Student: The target is an HTH marR-type domain-containing protein: MIVSPVHHNSPAEETQQLGEELRQVISAFVREVRKATGTQRNSQHETLELLEASGPLSVAELARLRGVKHQSMRLVAAELEQQQLVVRQKDPADNRAQLITLTDDARSQLAAARALRSEWIAGELHRKLDTASQEELRHGLAALRKLLDAGLQPPENHQ

The starting binder is a nanobody, numbered sequentially along its chain: QVQLQESGGGLVQAGGSLRLSCAASGTISSNQVMGWYRQAPGKERELVAGITRGGIAAYADSVKGRFTISRDNAKNTVYLQMNSLKPEDTAVYYCAVFRPFGGGISREYTYWGQGTQVTVSS

This is the structural model for those sequences.
């Protein structure tokens, strides 16, 4: 008698499957939110968001963090400067270097874009998930926060 | 398209308050924000505050805590309550319907009001 192979799910295989699903779901979700709100990523928006998260950066640092060629990043920075979304400031640590720095207008525009994305997400949660599913999502988000923490932090005291 | 009518500007002493109103005619898309820009003499126009259809607001750092934006969807009207006004708030204030960063050079999704002067004397 020949028996078909049964499925085998070791704990390591289950973790690998969860990791791939997490990557796929998060990537698709972010893409859909940005598409639905008209805040799709492009070279300029990626650069502005990176500057908001990291503070002032040189063109070389931006190019490295974005994984693009230095000349391409230089052109994007020039476009942003022409639109008055960034300015160049002297690097206090290196007089020969310039740091690309967000303007106040760019920060305000980033905040407005986040408001549109948050509103769309809240609407989708309300329309598509019942209360129980939203609570399941809340627990999943708590797990993701633990995953993103860099050090040994105590567990949350709340449920 | 969208037509915008502003009101409420004027002259006020430092520390005072003003309330701007902007009524919009036409349809505003769900990916557009209503809000206020300002332009001081010799400076570029900057976003002051914006609000989504659902009421989520964004503010420039320079006005947080002093200005409040609100929206009445039934009247298609946005309001800017400006408290604790400072001389550096002196500008022409423009109502706008826009997509964030969509105004670049093309401005194809941006509509502007005529502007209303706000002058804050010291």
């Amino acid at each position: 008698m020949i028996v078909s192979p049964v499925h085998h799910n070791s704990p390591a295989e289950e973790t690998q499957q969860l990791g791939e699903e997490l990557r796929q779901v998060i990537s698709a979700f972010v893409r859909e939110v940005r598409k639905a709100t008209g805040t799709q990523r492009n070279s300029q928006h990626e650069t502005l968001e990176l500057l908001e998260a990291s503070g002032p950066l040189s063109v070389a640092e931006l190019a490295r963090l974005r994984g693009v060629k230095h000349q391409s990043m230089r052109l994007v920075a020039a476009e942003l400067e022409q639109q008055q979304l960034v300015v160049r400031q002297k690097d206090p640590a290196d007089n020969r270097a310039q740091l690309i720095t967000l303007t106040d207008d760019a920060r305000s525009q980033l905040a407005a874009a986040r408001a549109l994305r948050s509103e769309w997400i809240a609407g989708e949660l309300h329309r598509k998930l019942d209360t129980a599913s939203q609570e399941e999502l809340r627990h999943g988000l708590a797990a993701l926060r633990k995953l993103l923490d860099a050090g040994l932090q105590p567990p949350e005291n709340h449920q | 398209q969208v037509q915008l009518q502003e009101s409420g500007g004027g002259l006020v002493q430092a520390g005072g308050s003003l309330r701007l109103s902007c009524a919009a005619s036409g349809t505003i898309s769900s990916n557009q924000v209503m809000g206020w820009y300002r332009q001081a003499p010799g400076k570029e126009r900057e976003l002051v505050a914006g609000i989504t259809r659902g009421g989520i607001a964004a503010y420039a750092d320079s006005v947080k805590g002093r200005f409040t934006i609100s929206r009445d969807n039934a009247k298609n009207t946005v309001y800017l309550q400006m408290n604790s006004l400072k001389p550096e708030d002196t500008a022409v204030y423009y109502c706008a319907v826009f997509r964030p960063f969509g105004g670049g050079i093309s401005r194809e999704y941006t509509y502007w009001g005529q502007g209303t002067q706000v002058t804050v004397s010291s």

Where do they meet?

Tutor: Mainly along the target's helical stretch from D105 to E119. The binder's CDR2 lies by target A115 and E119, its framework touches S108 and Q109, and its CDR3 reaches from L116 across to H45 and L85. All structures and binding effects here are computed, with none measured in a laboratory.

Student: What happens with I56V/P100G? In CDR2, I56 rests on target A115, S118 and E119, while P100 in CDR3 lies against A112, A113 and L116.

Tutor: This is expected to be a weaker binder, with no reliable pose. Both substitutions remove nonpolar surface, and glycine may also loosen the loop. The starting design remains the current lead.

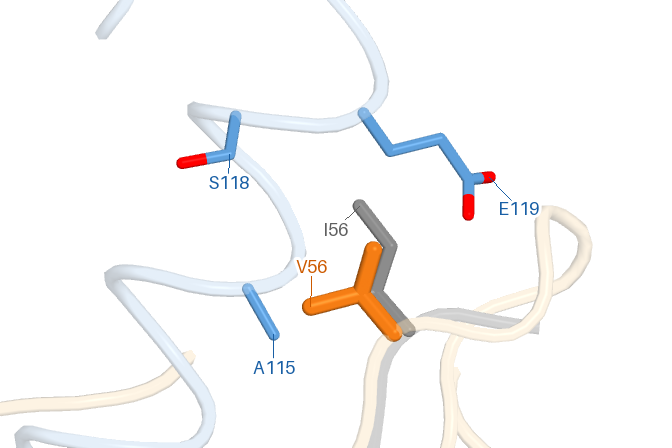
I56V overlaid on the earlier pose near target A115, S118 and E119, with the old side chain gray, the new one orange and target residues blue. Throughout, dashed lines are the polar contacts of just the one model drawn; the description keeps to bonds found in a majority of the models.

Student: And T52E/R99K? T52 in CDR2 touches target A115 and L116 and hydrogen-bonds to E119. R99 in CDR3 has no lasting contact.

Tutor: A much weaker binder is expected, and its placement is uncertain. Glutamate would put a negative charge beside target E119, a plausible cause, though R99K may contribute.

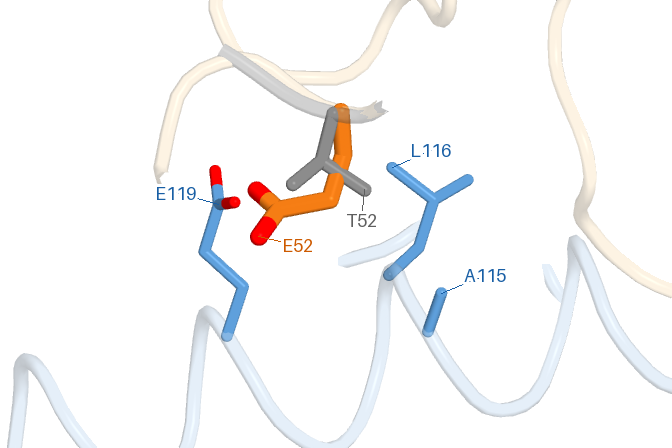
T52E overlaid on the earlier pose near target A115, L116 and E119.

Student: How about R53S/F101G? R53 in CDR2 grazes target E119. F101 in CDR3 contacts H45, L48, L85, Q109 and L110, with a backbone hydrogen bond to Q109.

Tutor: The pair is expected to bind far more weakly and finds no convincing pose. Removing the ring probably leaves that largely nonpolar patch uncovered.

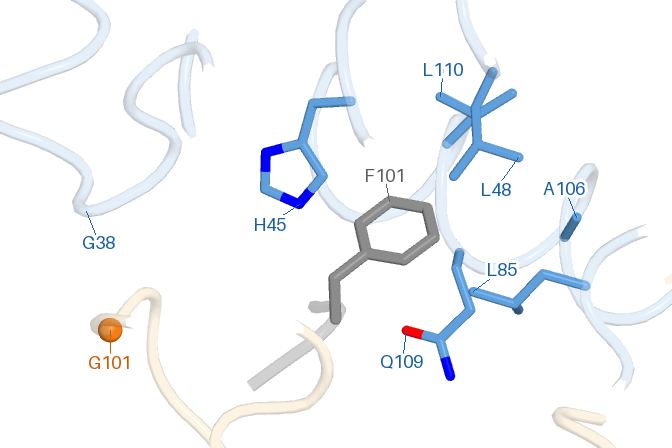
F101G overlaid on the earlier pose near target H45, L48, L85, Q109 and L110.

Student: In Y59I/R99D, CDR2's Y59 only brushes target S108, and R99 has no regular partner. What follows?

Tutor: Expect a much weaker binder, without a dependable pose. Those sparse contacts don't explain it. Reversing the charge at 99 or disturbing the nanobody's own packing could matter.

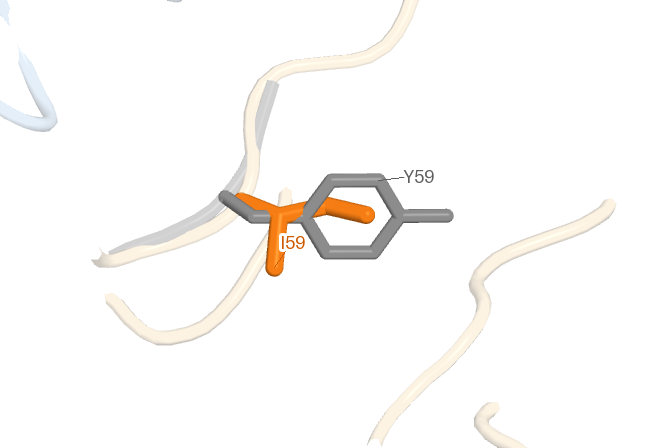
Y59I overlaid on the earlier pose, with no target residue close enough to draw.

Student: What about N31R/I56M? N31 in CDR1 leans on target T37, and I56 covers A115, S118 and E119.

Tutor: This one is expected to be a stronger binder and becomes the current lead. R31 keeps T37, adds G38 and hydrogen-bonds to the backbone of target K35. M56 lies on A115 and E119, and binder G55 gains a backbone hydrogen bond to E119, although binder E46 approaches the like-charged target D104. Arginine's reach plausibly helps, but neither substitution is tested alone.

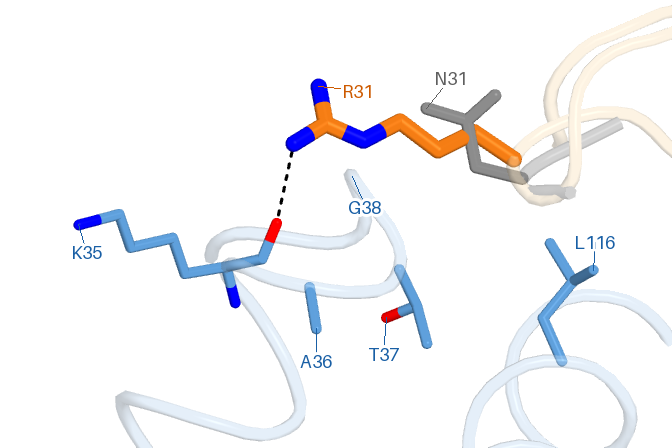
N31R beside target K35, A36, T37 and G38.

Student: Then M56I/F101G? M56 touches target A115 and E119, and F101 still covers the patch around L48 and L85.

Tutor: It is expected to be a far weaker binder, with no trustworthy pose. Isoleucine at 56 is compatible with the starting interface, so suspicion falls again on F101G.

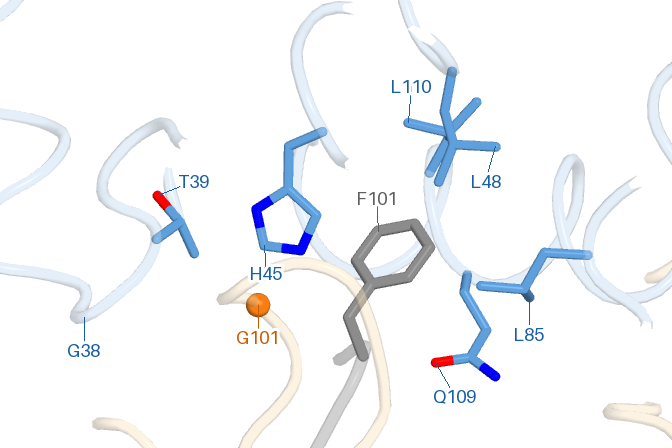
F101G overlaid on the earlier pose near target H45, L48, L85 and L110.

Student: What does R53K/P100I do? R53 skims target E119, and P100 sits on A112, A113 and L116.

Tutor: Predicted binding is much weaker, and the pose is unresolved. Lysine preserves the charge, so P100I seems likelier to blame. Isoleucine is nonpolar too, but cannot constrain the backbone as proline does.

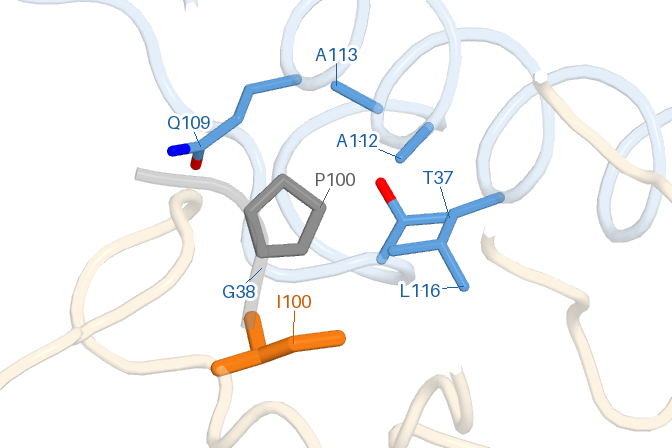
P100I overlaid on the earlier pose near target A112, A113 and L116.

Student: And V33L/G102V? V33 in CDR1 touches target L116, while G102 in CDR3 holds no consistent contact.

Tutor: A stronger binder is expected, and both substitutions enter the current lead. L33 reaches target A112 as well as L116, and V102 nestles against H45, Q109 and L110. Binder E46 also loses its close approach to target D104. Modest additions of nonpolar bulk probably fill unused space.

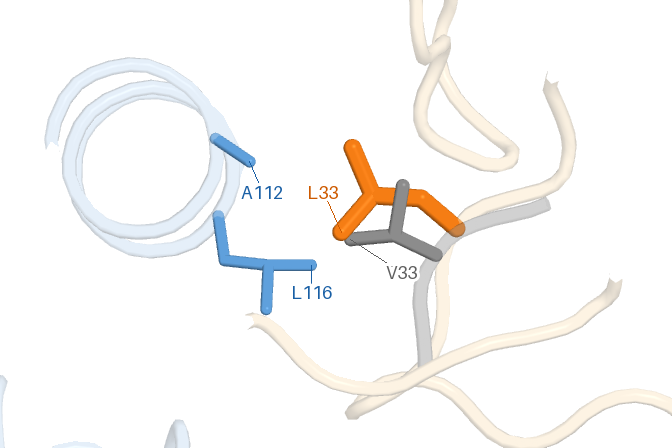
V33L beside target A112 and L116.

Student: Take P100I/V102T. P100 meets target A112, A113 and L116, and V102 meets H45, Q109 and L110.

Tutor: That is expected to be a much weaker binder, and no pose stands out. Proline is lost again, while threonine puts a hydroxyl where valine offers a methyl group. Either could be costly.

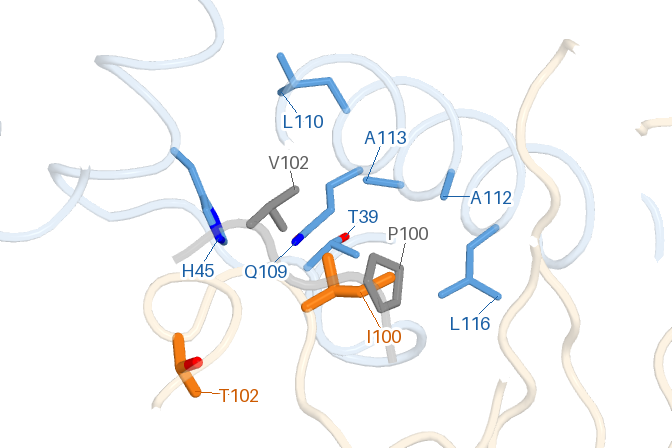
P100I/V102T near target H45, Q109, L110, A112, A113 and L116.

Student: What of R53N/F101K? R53 is still marginal at target E119. F101 now touches L85 and Q109 and keeps its backbone bond to Q109.

Tutor: The variant is expected to be a stronger binder, so it is now the current lead. N53 only grazes target E119. K101 retains the ring's contacts, adding a salt bridge with target D105 and a hydrogen bond to the backbone of Q83. Unlike glycine, lysine has a carbon chain for packing and a charged tip for polar partners. That likely explains the gain, though R53N may share in it.

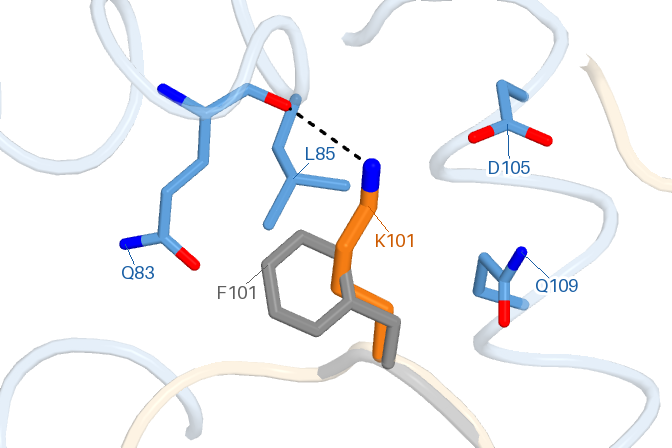
F101K among target Q83, L85, D105 and Q109.

Student: How does L33F/G104L fare? L33 lies on target A112 and L116, and G104 in CDR3 makes a backbone hydrogen bond to target Q44.

Tutor: Far weaker binding is expected, with no settled pose. The ring may crowd the target helix, or leucine may obstruct the close approach that glycine allows.

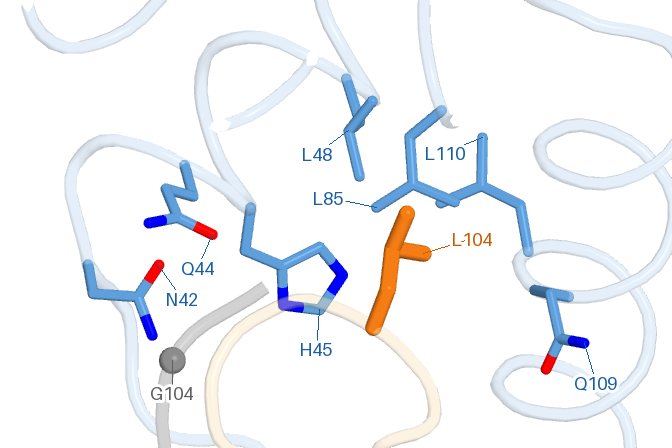
G104L overlaid on the earlier pose near target N42, Q44 and H45.

Student: And R31E/M56L? R31 now hydrogen-bonds to the backbone of target K35 and A36 and touches T37 and G38. M56 spans A115, S118 and E119.

Tutor: We expect a much weaker binder, whose position is unclear. Glutamate cannot donate hydrogen bonds to backbone carbonyls as arginine can, and branched leucine may fit less well than methionine.

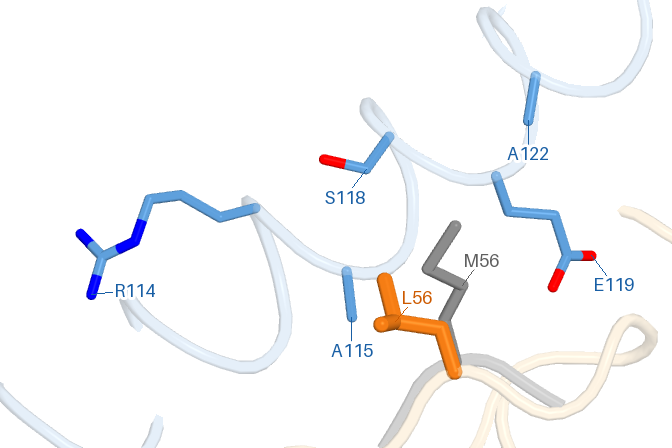
M56L overlaid on the earlier pose near target A115, S118 and E119.

Student: Consider N53R/R99D. N53 hardly reaches target E119, while R99 now hydrogen-bonds to the backbone of target T37 and G38.

Tutor: This pair is expected to be a far weaker binder, lacking a credible pose. Earlier leads tolerate R53, which points toward R99D. Aspartate is short and negative, so it probably cannot replace those bonds.

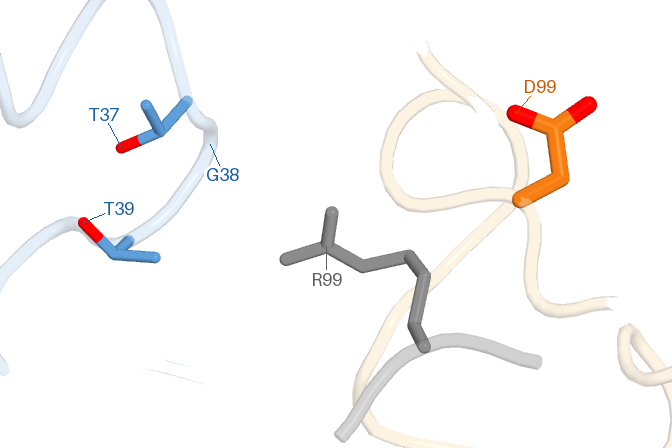
R99D overlaid on the earlier pose near target T37, G38 and T39.

Student: What about R31N/P100S? R31 holds the target's K35 to G38 stretch, and P100 rests on A112, A113 and L116.

Tutor: The expected result is a much weaker binder. N31 keeps only target T37. S100 gains hydrogen bonds to Q109 and retains A112 and A113, but loses L116. Binder V102 picks up target L48, yet K101 loses its bond to Q83 and G104 its bond to Q44. The new contacts apparently cannot repay the losses in both loops.

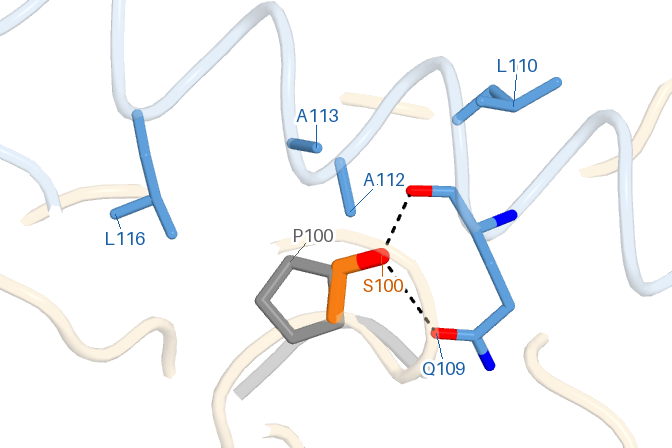
P100S beside target Q109, A112, A113 and L116.

Student: And L33F/V102T? L33 contacts target A112 and L116, and V102 contacts H45, Q109 and L110.

Tutor: It is expected to be a much weaker binder, and it adopts a different pose. F33 lies on target A115, L116 and E119, while T102 has no lasting contact. The larger ring may displace the nanobody, and the more polar threonine may anchor it poorly.

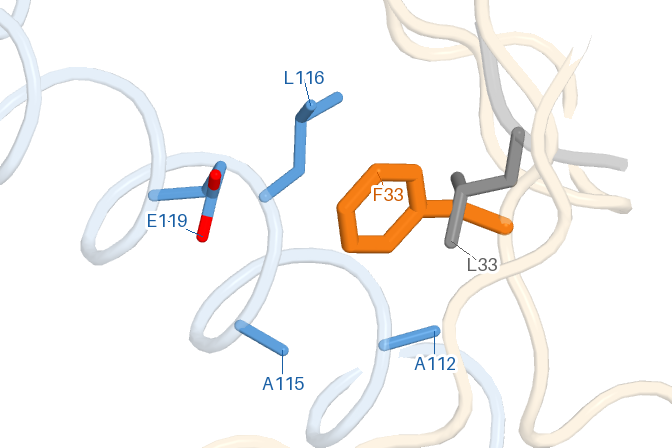
L33F near target A112, A115, L116 and E119.

Student: Which design is best overall?

Tutor: The current lead, carrying N31R/V33L/R53N/I56M/F101K/G102V. It is expected to be a much stronger binder than the start, and its modelled interface is confident: QVQLQESGGGLVQAGGSLRLSCAASGTISSRQLMGWYRQAPGKERELVAGITNGGMAAYADSVKGRFTISRDNAKNTVYLQMNSLKPEDTAVYYCAVFRPKVGGISREYTYWGQGTQVTVSS

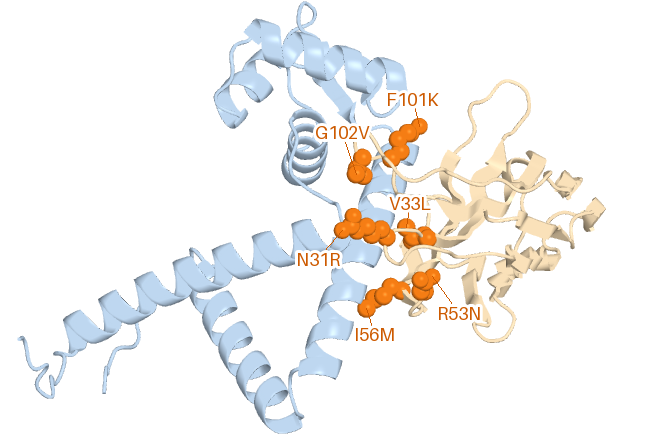
The final complex, with the target pale blue, the binder pale orange and side chains that differ from the start as orange spheres.

Student: So what does this target want from a binder?

Tutor: Since substitutions come in pairs, individual preferences are inferred. The predictions favor moderate nonpolar side chains along the target helix: binder L33 and P100 on A112 and L116, M56 on A115, and V102 by L110. They favor long, positive side chains at the edges: R31 and R99 for the target backbone from K35 to G38, and K101 for D105 and Q83. Binder T52 supplies a hydroxyl for target E119, and G104 allows a backbone bond to target Q44. Framework Y37 and L47, never varied, hold target Q109 and D105.

The predictions argue against acidic residues at binder positions 31, 52 and 99, replacing P100, stripping 101 down to glycine, threonine at 102, and bulky choices such as phenylalanine at 33 or leucine at 104.